# Side-chain swaps in a minibinder against ribonuclease VapC

The target was ribonuclease VapC from Arcanobacterium: MKYLLDTNVISALRRPEKNQSVFDWAKNIPPEDTYICSLTAAEIGRGIKAIAAKDELQARVLTQWFEGQVLPAFSGRILSFDLDAALIFRNFEVPAKAPIDDAYIAAIAQAHGLTVVSRNTKHFLPLGIDVVSP

The starting minibinder was: DEDEELKKRLRKEYRKSYRFFKKEAKKDKDNKRSISMWASLFGGPDFDFDDDFDDDDEDDFFDR

Folding the sequences together gives this model.
Amino acid sequence: MKYLLDTNVISALRRPEKNQSVFDWAKNIPPEDTYICSLTAAEIGRGIKAIAAKDELQARVLTQWFEGQVLPAFSGRILSFDLDAALIFRNFEVPAKAPIDDAYIAAIAQAHGLTVVSRNTKHFLPLGIDVVSP
Amino acid sequence: DEDEELKKRLRKEYRKSYRFFKKEAKKDKDNKRSISMWASLFGGPDFDFDDDFDDDDEDDFFDR
Repeated sequence: MKYLLDTNVISALRRPEKNQSVFDWAKNIPPEDTYICSLTAAEIGRGIKAIAAKDELQARVLTQWFEGQVLPAFSGRILSFDLDAALIFRNFEVPAKAPIDDAYIAAIAQAHGLTVVSRNTKHFLPLGIDVVSP
Repeated sequence: DEDEELKKRLRKEYRKSYRFFKKEAKKDKDNKRSISMWASLFGGPDFDFDDDFDDDDEDDFFDR
């Protein structure tokens, strides 16, 4: 089975000692069976930018983690929102039933036959897609 | 120096995650390979931790 990891799961793997439920899930999964989408990469980058306004050193630490670890770790496994995903996305009832940003992620996952992994499964369940909590 | 402060913070932050992955790989024989693969990808940049790891044999002390 192959998985699309949402932002909160990726962030948690940076500190597995503080996020043991995510680690316990991940230890059973080969990293090569995991994917992220470009929207998650954008979300992480925007989050780092927001941190830079308050703590520039921490933003530099997180940039090194993101660019030096996350992006290389998922090289070849970072998926874009393309036409196939768009034709799935158009059928989701958003924003009425789920956050629109999560619907973009869900559409990408469904276009590639992936299960979404999120600590916030309630955001995905109304969309009728495969989702698990770590 | 700001570059030296960054390097110091990076080493401190990644040491905790790397040590956690390493200890869990020793405890969980069934998942050792997977845990080691995650450690190599998320356990930090290639810092020289050799000075820090010379004392890590403590993990075997109590046969936990």

All structures and binding effects described here were inferred by computation, and none was observed experimentally.

## F20I and M37E

With F20I in helix 1 and M37E in helix 2, predicted affinity fell sharply. The binder's F20 had rested on target P16, E17, Q20 and F23, and its M37 on target P31. No reliable pose emerged, but losing a broad ring or placing a charge against proline could each have been costly.

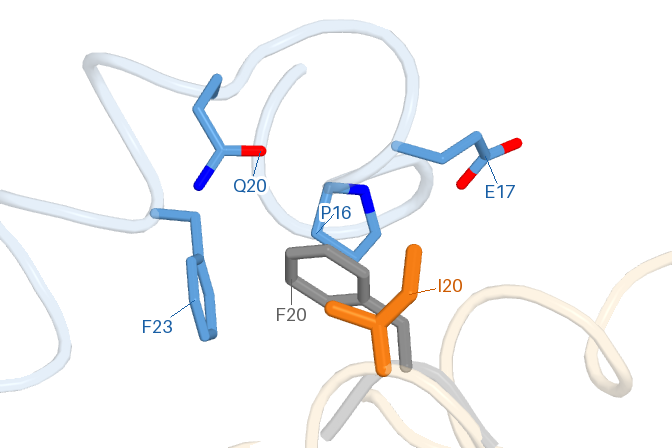
F20I beside target P16, E17, Q20 and F23, with the old side chain gray, the new one orange and target residues blue. Dashes in these pictures mark polar contacts in a single prediction; the discussion ignores those that don't recur across predictions.

## E2Q, F20L and F21Q

The helix 1 swaps E2Q, F20L and F21Q were computed to be strongly unfavorable. Binder E2 had only grazed target R60, whereas both phenylalanines had covered target P16 and F23. The variant could not be placed with confidence, though the loss of both rings seemed the likelier cause.

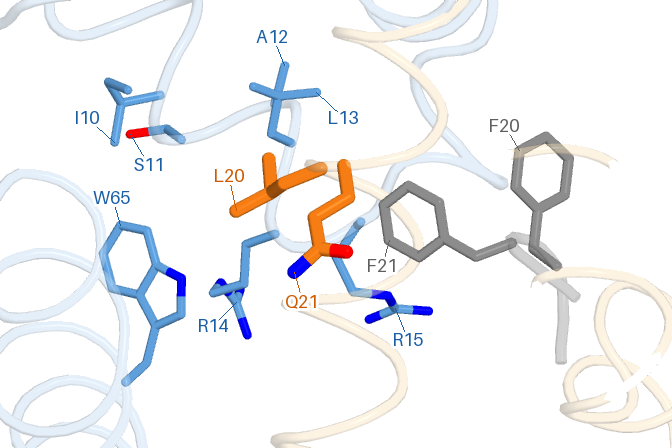
F20L and F21Q on the earlier design's pose, with target L13, R14, R15 and W65.

## S34R and A39L

Introducing S34R and A39L into helix 2 raised predicted affinity. The serine had hydrogen-bonded to the backbone of target K27 and I29. Arginine kept the first bond and laid its long side chain along target K27, N28, I29 and P30. This packing plausibly helped, although L39, which made no lasting target contact, was not tested separately. Both swaps were carried forward.

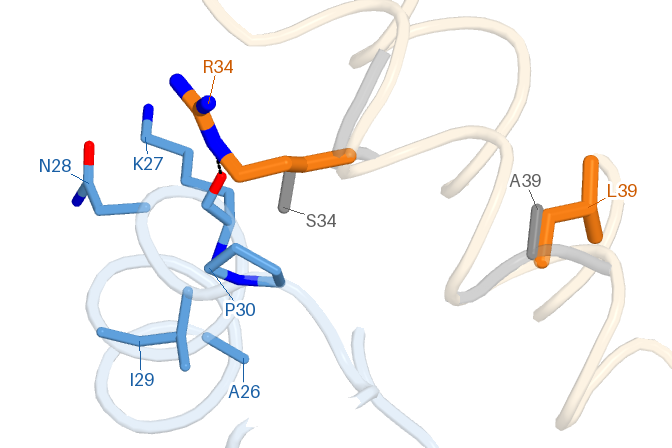
S34R and A39L, with target residues A26 through P30.

## E2Y, E13D, D28K and R34H

Together, E2Y, E13D, D28K and R34H lowered predicted affinity far below that of the best design so far. Binder E13 and D28 had formed salt bridges with target R14 and K27, respectively. The new pose was uncertain, but lysine in the binder's loop may have repelled target K27, and histidine lacked the reach of the arginine it replaced.

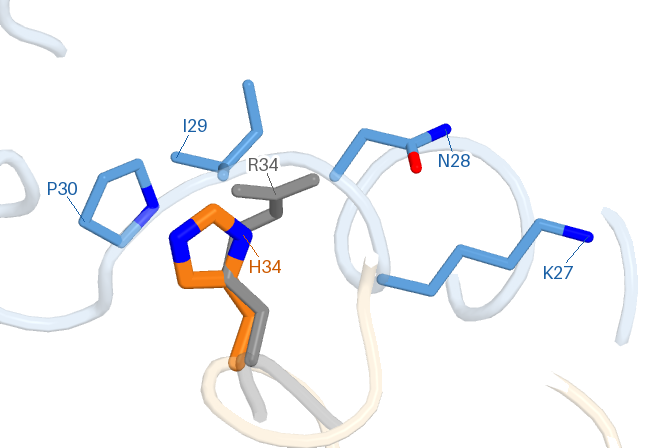
R34H beside target K27, N28, I29 and P30.

## L10A, F21L and N31D

The variant carrying L10A, F21L and N31D was computed to be highly unfavorable. Alanine gave up most of binder L10's packing on target V61 and Q64, and D31 in the binder's loop lost hold of target K27 and N28. Binder L21 still reached target P16 and F23. Salt bridges to target R14 and R60 also disappeared, despite a new one to D55, suggesting a widely loosened interface.

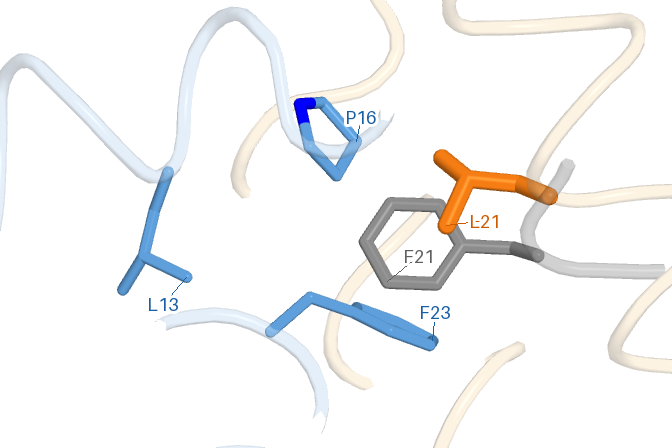
F21L with target L13, P16 and F23.

## F21Y and N31L

After the swaps F21Y and N31L, predicted affinity dropped steeply. Tyrosine preserved the packing on target P16 and F23 and added a hydrogen bond to the backbone of target L13. Leucine stayed against target K27 but could not replace asparagine's bond to target N28. Binder L10 and Y14 also let go of target Q64, and these losses may have outweighed the gains.

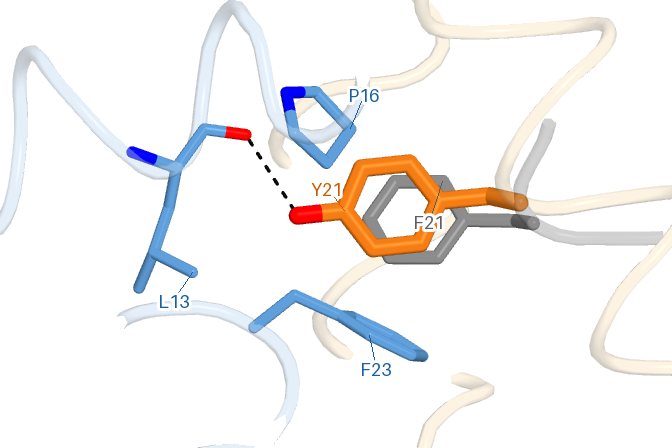
F21Y with target L13, P16 and F23.

## E5L and F42Y

Pairing E5L with F42Y was computed to be unfavorable. Binder position 5 touched target L57 with either side chain. In helix 2, the ring at position 42 moved from target V70 and F74 to L13 and R14, perhaps because a hydroxyl suited the original nonpolar site poorly.

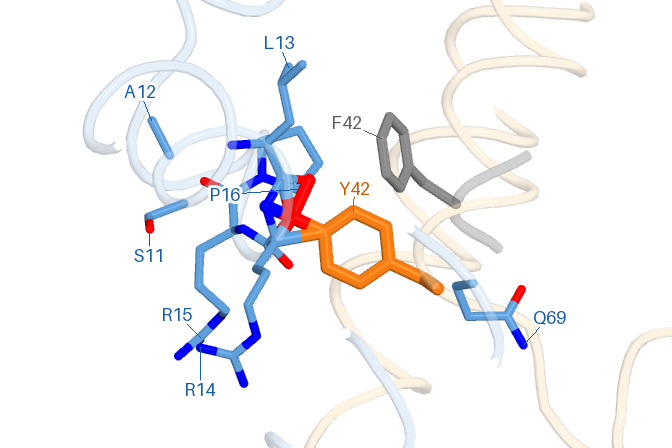
F42Y with target S11 through P16 and Q69.

## Y14I, E24R, D28E and L41G

Combining Y14I, E24R, D28E and L41G brought a large fall in predicted affinity. The replaced residues had supplied, in order, a hydrogen bond to target Q64, packing on F23, a salt bridge to K27 and packing on P31 and A73. Isoleucine could not provide that hydrogen bond, and glycine may have weakened helix 2, but there was no dependable pose to show this.

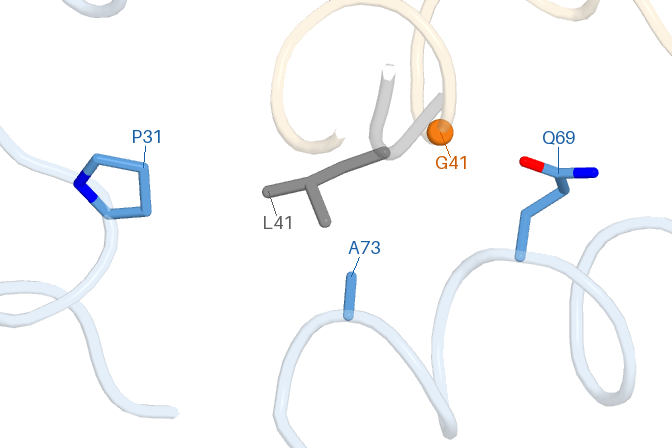
L41G near target P31, Q69 and A73.

## L6F, N31L, W38L and G44M

With L6F, N31L, W38L and G44M, predicted affinity fell. Binder W38 had packed among target L13, A26, P31 and T34 and bonded to the backbone of A26 and I29; leucine kept only the L13 contact. In a shifted pose, binder F6 traded target L57 for Q64, while binder L31 and M44 lacked the earlier bonds to target N28 and Q69. The cost may have been spread over several sites.

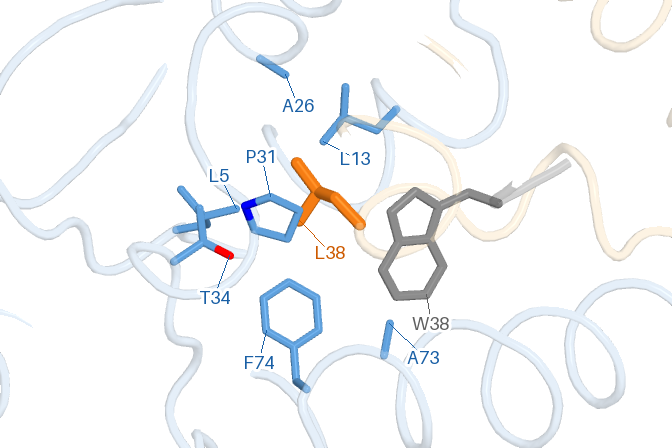
W38L, with the old binder laid onto the new pose, near target L13, A26, P31 and T34.

## Y14V and F20W

The helix 1 pair Y14V and F20W was computed to be very unfavorable. Valine touched target W65 but lost tyrosine's hydrogen bond to Q64. Tryptophan retained target P16 and F23 while exchanging E17 and Q20 for K27. The binder moved and lost its salt bridge to target R60, possibly in making room for the larger ring.

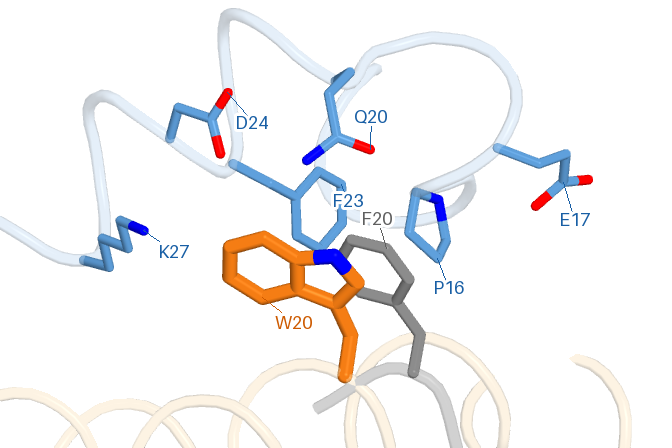
F20W with target P16, E17, Q20, F23, D24 and K27.

## L10Y, F20W and I35M

Swapping in L10Y, F20W and I35M greatly reduced predicted affinity. Binder L10 had lain against target V61 and Q64, and binder I35 against target F23 and K27. Two bulkier rings on helix 1 may have crowded the interface, although the modelled complex was too uncertain to tell.

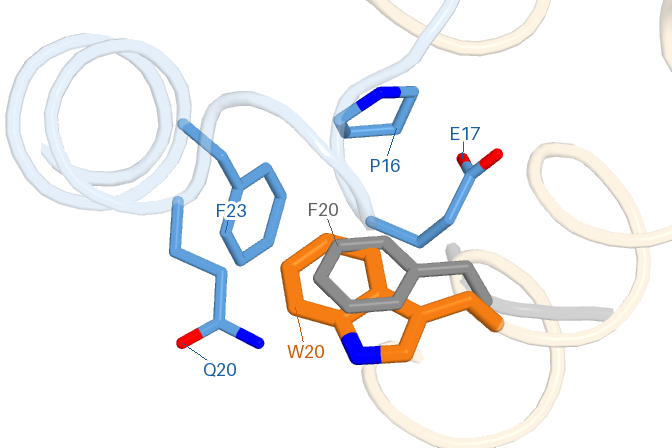
F20W beside target P16, E17, Q20 and F23.

## K16Y, S17L, F20L and E24L

K16Y, S17L, F20L and E24L, all in helix 1, were jointly computed to be strongly unfavorable. They removed a positive charge near target R15, but also remade the surface facing target P16 and F23, and no trustworthy pose resulted. Every variant replacing binder F20 had fared badly, suggesting a preference for phenylalanine, though other swaps were always present.

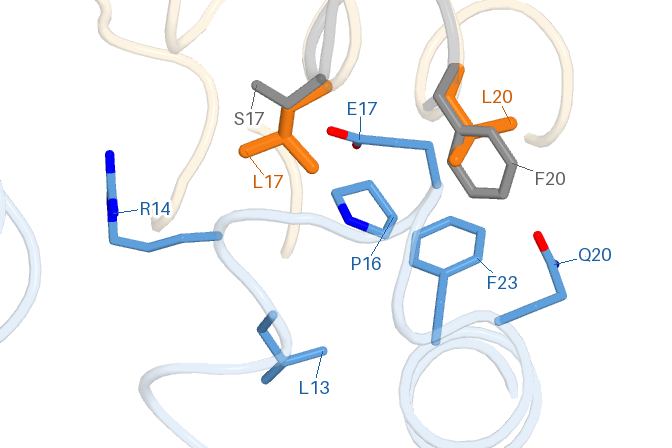
F20L and S17L near target P16, E17, Q20 and F23.

## L6V, L41A and G44P

When L6V, L41A and G44P were made together, predicted affinity declined. Valine kept target L57 but no longer reached R60 or V61. Alanine gave up the packing on target P31 and A73, and the proline-bearing loop lost its backbone bond to target Q69. Contacts with target Q64 vanished too, so the combined losses may have mattered more than any one swap.

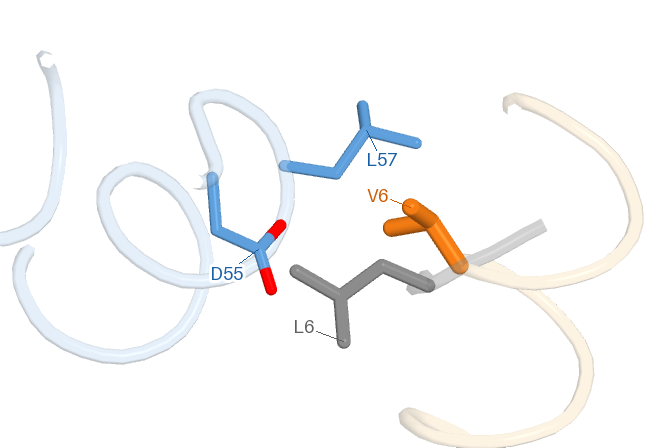
L6V near target D55 and L57, with the old binder laid onto the new pose.

## F21Y and L41A

The combination of F21Y and L41A was computed to be favorable. Tyrosine again bonded to the backbone of target L13 while covering P16 and F23; alanine merely brushed target Q69, V70 and A73. Binder R9 and R33 gained salt bridges to target D55 and E32, and binder K16 was no longer close to the like charge of target R15.

Both swaps had appeared in unfavorable variants, so their effects apparently depended on the accompanying changes or were masked by them. This variant became the best design so far.

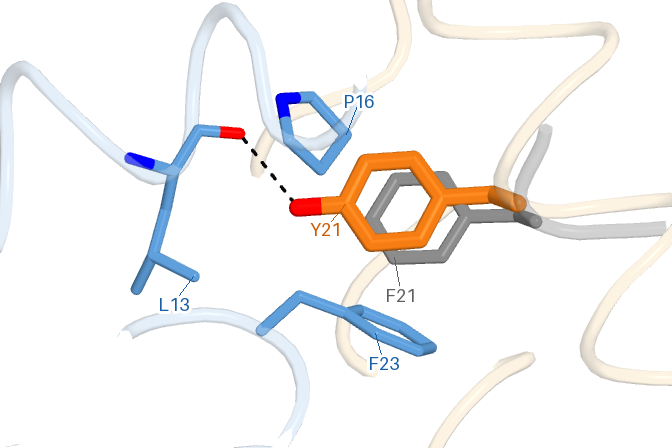
F21Y beside target L13, P16 and F23.

## Y14F and F42Y

The swaps Y14F and F42Y lowered predicted affinity. Binder F14 lay against target R14 and W65 but lacked the hydrogen bond that tyrosine had by then formed with target Q69. Binder Y42 gained a backbone bond to target W65 while losing packing on I10 and W65. This second decline with F42Y hinted that the nonpolar patch preferred a ring without a hydroxyl.

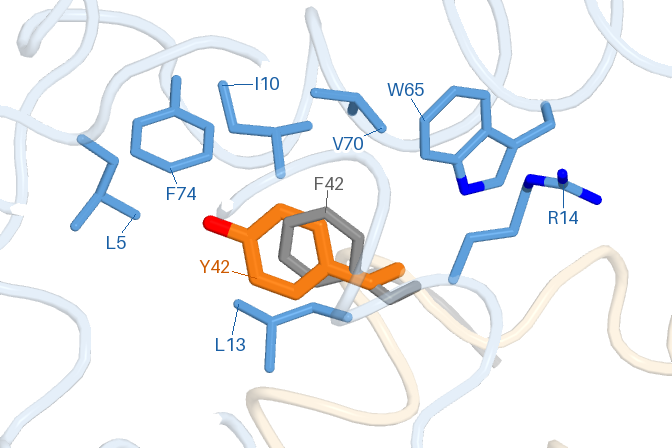
F42Y among target I10, L13, W65, V70 and F74.

## N31W, F42W and G44Y

With N31W, F42W and G44Y, predicted affinity fell a long way. Binder F42 had nestled among target I10, L13, W65, V70 and F74, while binder loop residues N31 and G44 had bonded to target N28 and Q69. Every replacement was larger, making crowding plausible, but no convincing pose was available to confirm it.

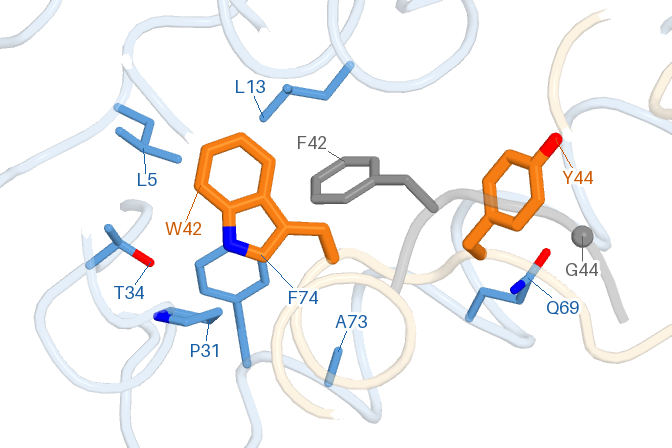
F42W and G44Y on the earlier design's pose, near target L13, P31, Q69, A73 and F74.

## L10M, E13D, Y14F and S40E

With L10M, E13D, Y14F and S40E, predicted affinity rose. Methionine preserved the packing on target V61 and Q64. The shorter aspartate kept the salt bridge to target R14 and added a hydrogen bond to Q58, while phenylalanine gave up the bond to target Q69 and lay against R14 and W65. Binder position 40 kept its backbone bond to target Q69, and binder S17 gained a bond to the backbone of target R14.

Closer engagement around that arginine may have explained the gain, though no swap was isolated. All four were retained.

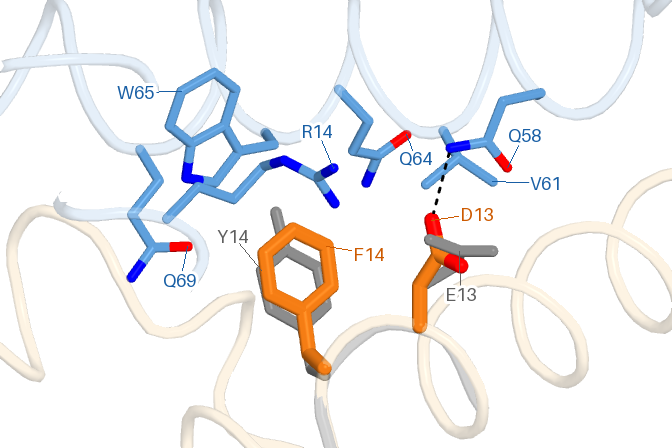
E13D and Y14F with target R14, Q58, V61, Q64, W65 and Q69.

## E24Q, W38L and G44P

The variant with E24Q, W38L and G44P was computed to be favorable. Glutamine stayed on target F23. Leucine surrendered tryptophan's bond to the backbone of target A26 and much of its packing, but settled against target F23, A26 and K27, unlike in the earlier W38L variant. Proline kept the backbone bond to target Q69, binder P45 came to rest on that residue, and binder A41 formed a bond between its backbone and that of target V70.

A stiffer loop may have supported these contacts. All three swaps entered the best design so far.

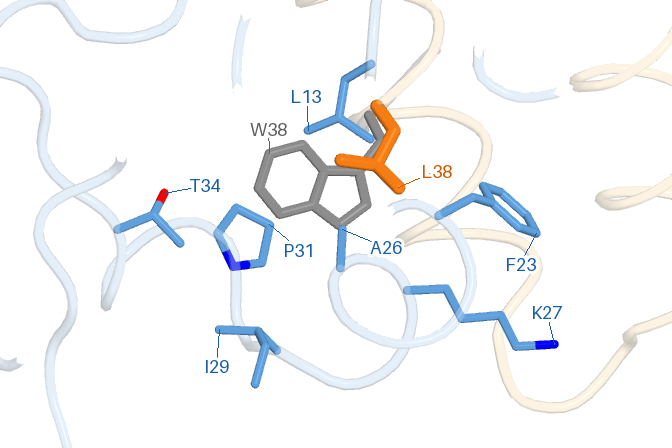
W38L among target L13, F23, A26, K27, I29, P31 and T34.

## L6V and K16P

L6V and K16P left predicted affinity essentially unchanged. Valine held target L57 and R60 but lost V61, perhaps offset by binder E5 reaching target L57. Proline touched target E17 as lysine had, and the contacts did not explain why this usual helix breaker was tolerated. Neither swap was kept.

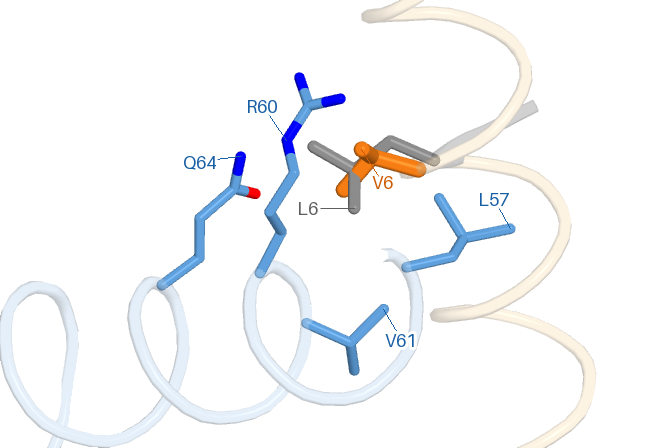
L6V beside target L57, R60, V61 and Q64.

## The accumulated swaps

The best design overall carried L10M, E13D, Y14F, F21Y, E24Q, S34R, W38L, A39L, S40E, L41A and G44P. Its interface was confidently modelled, and its predicted affinity was far above that of the starting design.

Its sequence was: DEDEELKKRMRKDFRKSYRFYKKQAKKDKDNKRRISMLLEAFGPPDFDFDDDFDDDDEDDFFDR

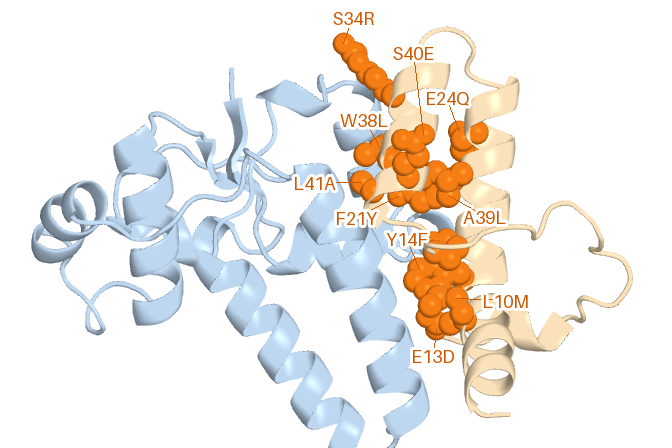
The final complex, with the target pale blue, the binder pale orange and side chains that differ from the start as orange spheres.

On binder helix 1, the predictions favored aromatic rings over target P16 and F23: phenylalanine at position 20 and, at 21, a tyrosine able to bond to the target backbone. Nonpolar side chains at binder positions 6 and 10 covered target V61. An acid at 13 and a ring at 14 engaged target R14, while arginine at 9 paired with target D55.

Further along the binder, the predictions favored an acid at 28 opposite target K27, arginine at 34 along target K27 to P30, and nonpolar packing from 35 and 38. Phenylalanine at 42 suited the patch formed by target I10, L13, V70 and F74. Alanine at 41 and proline at 44 were compatible with backbone bonds to target V70 and Q69.

The changes to avoid, on these predictions, were replacing binder F20 or N31, enlarging F42, and reversing the charge at 28. Each was tested only alongside other swaps, and several swaps in the best design had first appeared in unfavorable variants, so these preferences were best read in the context of the whole interface.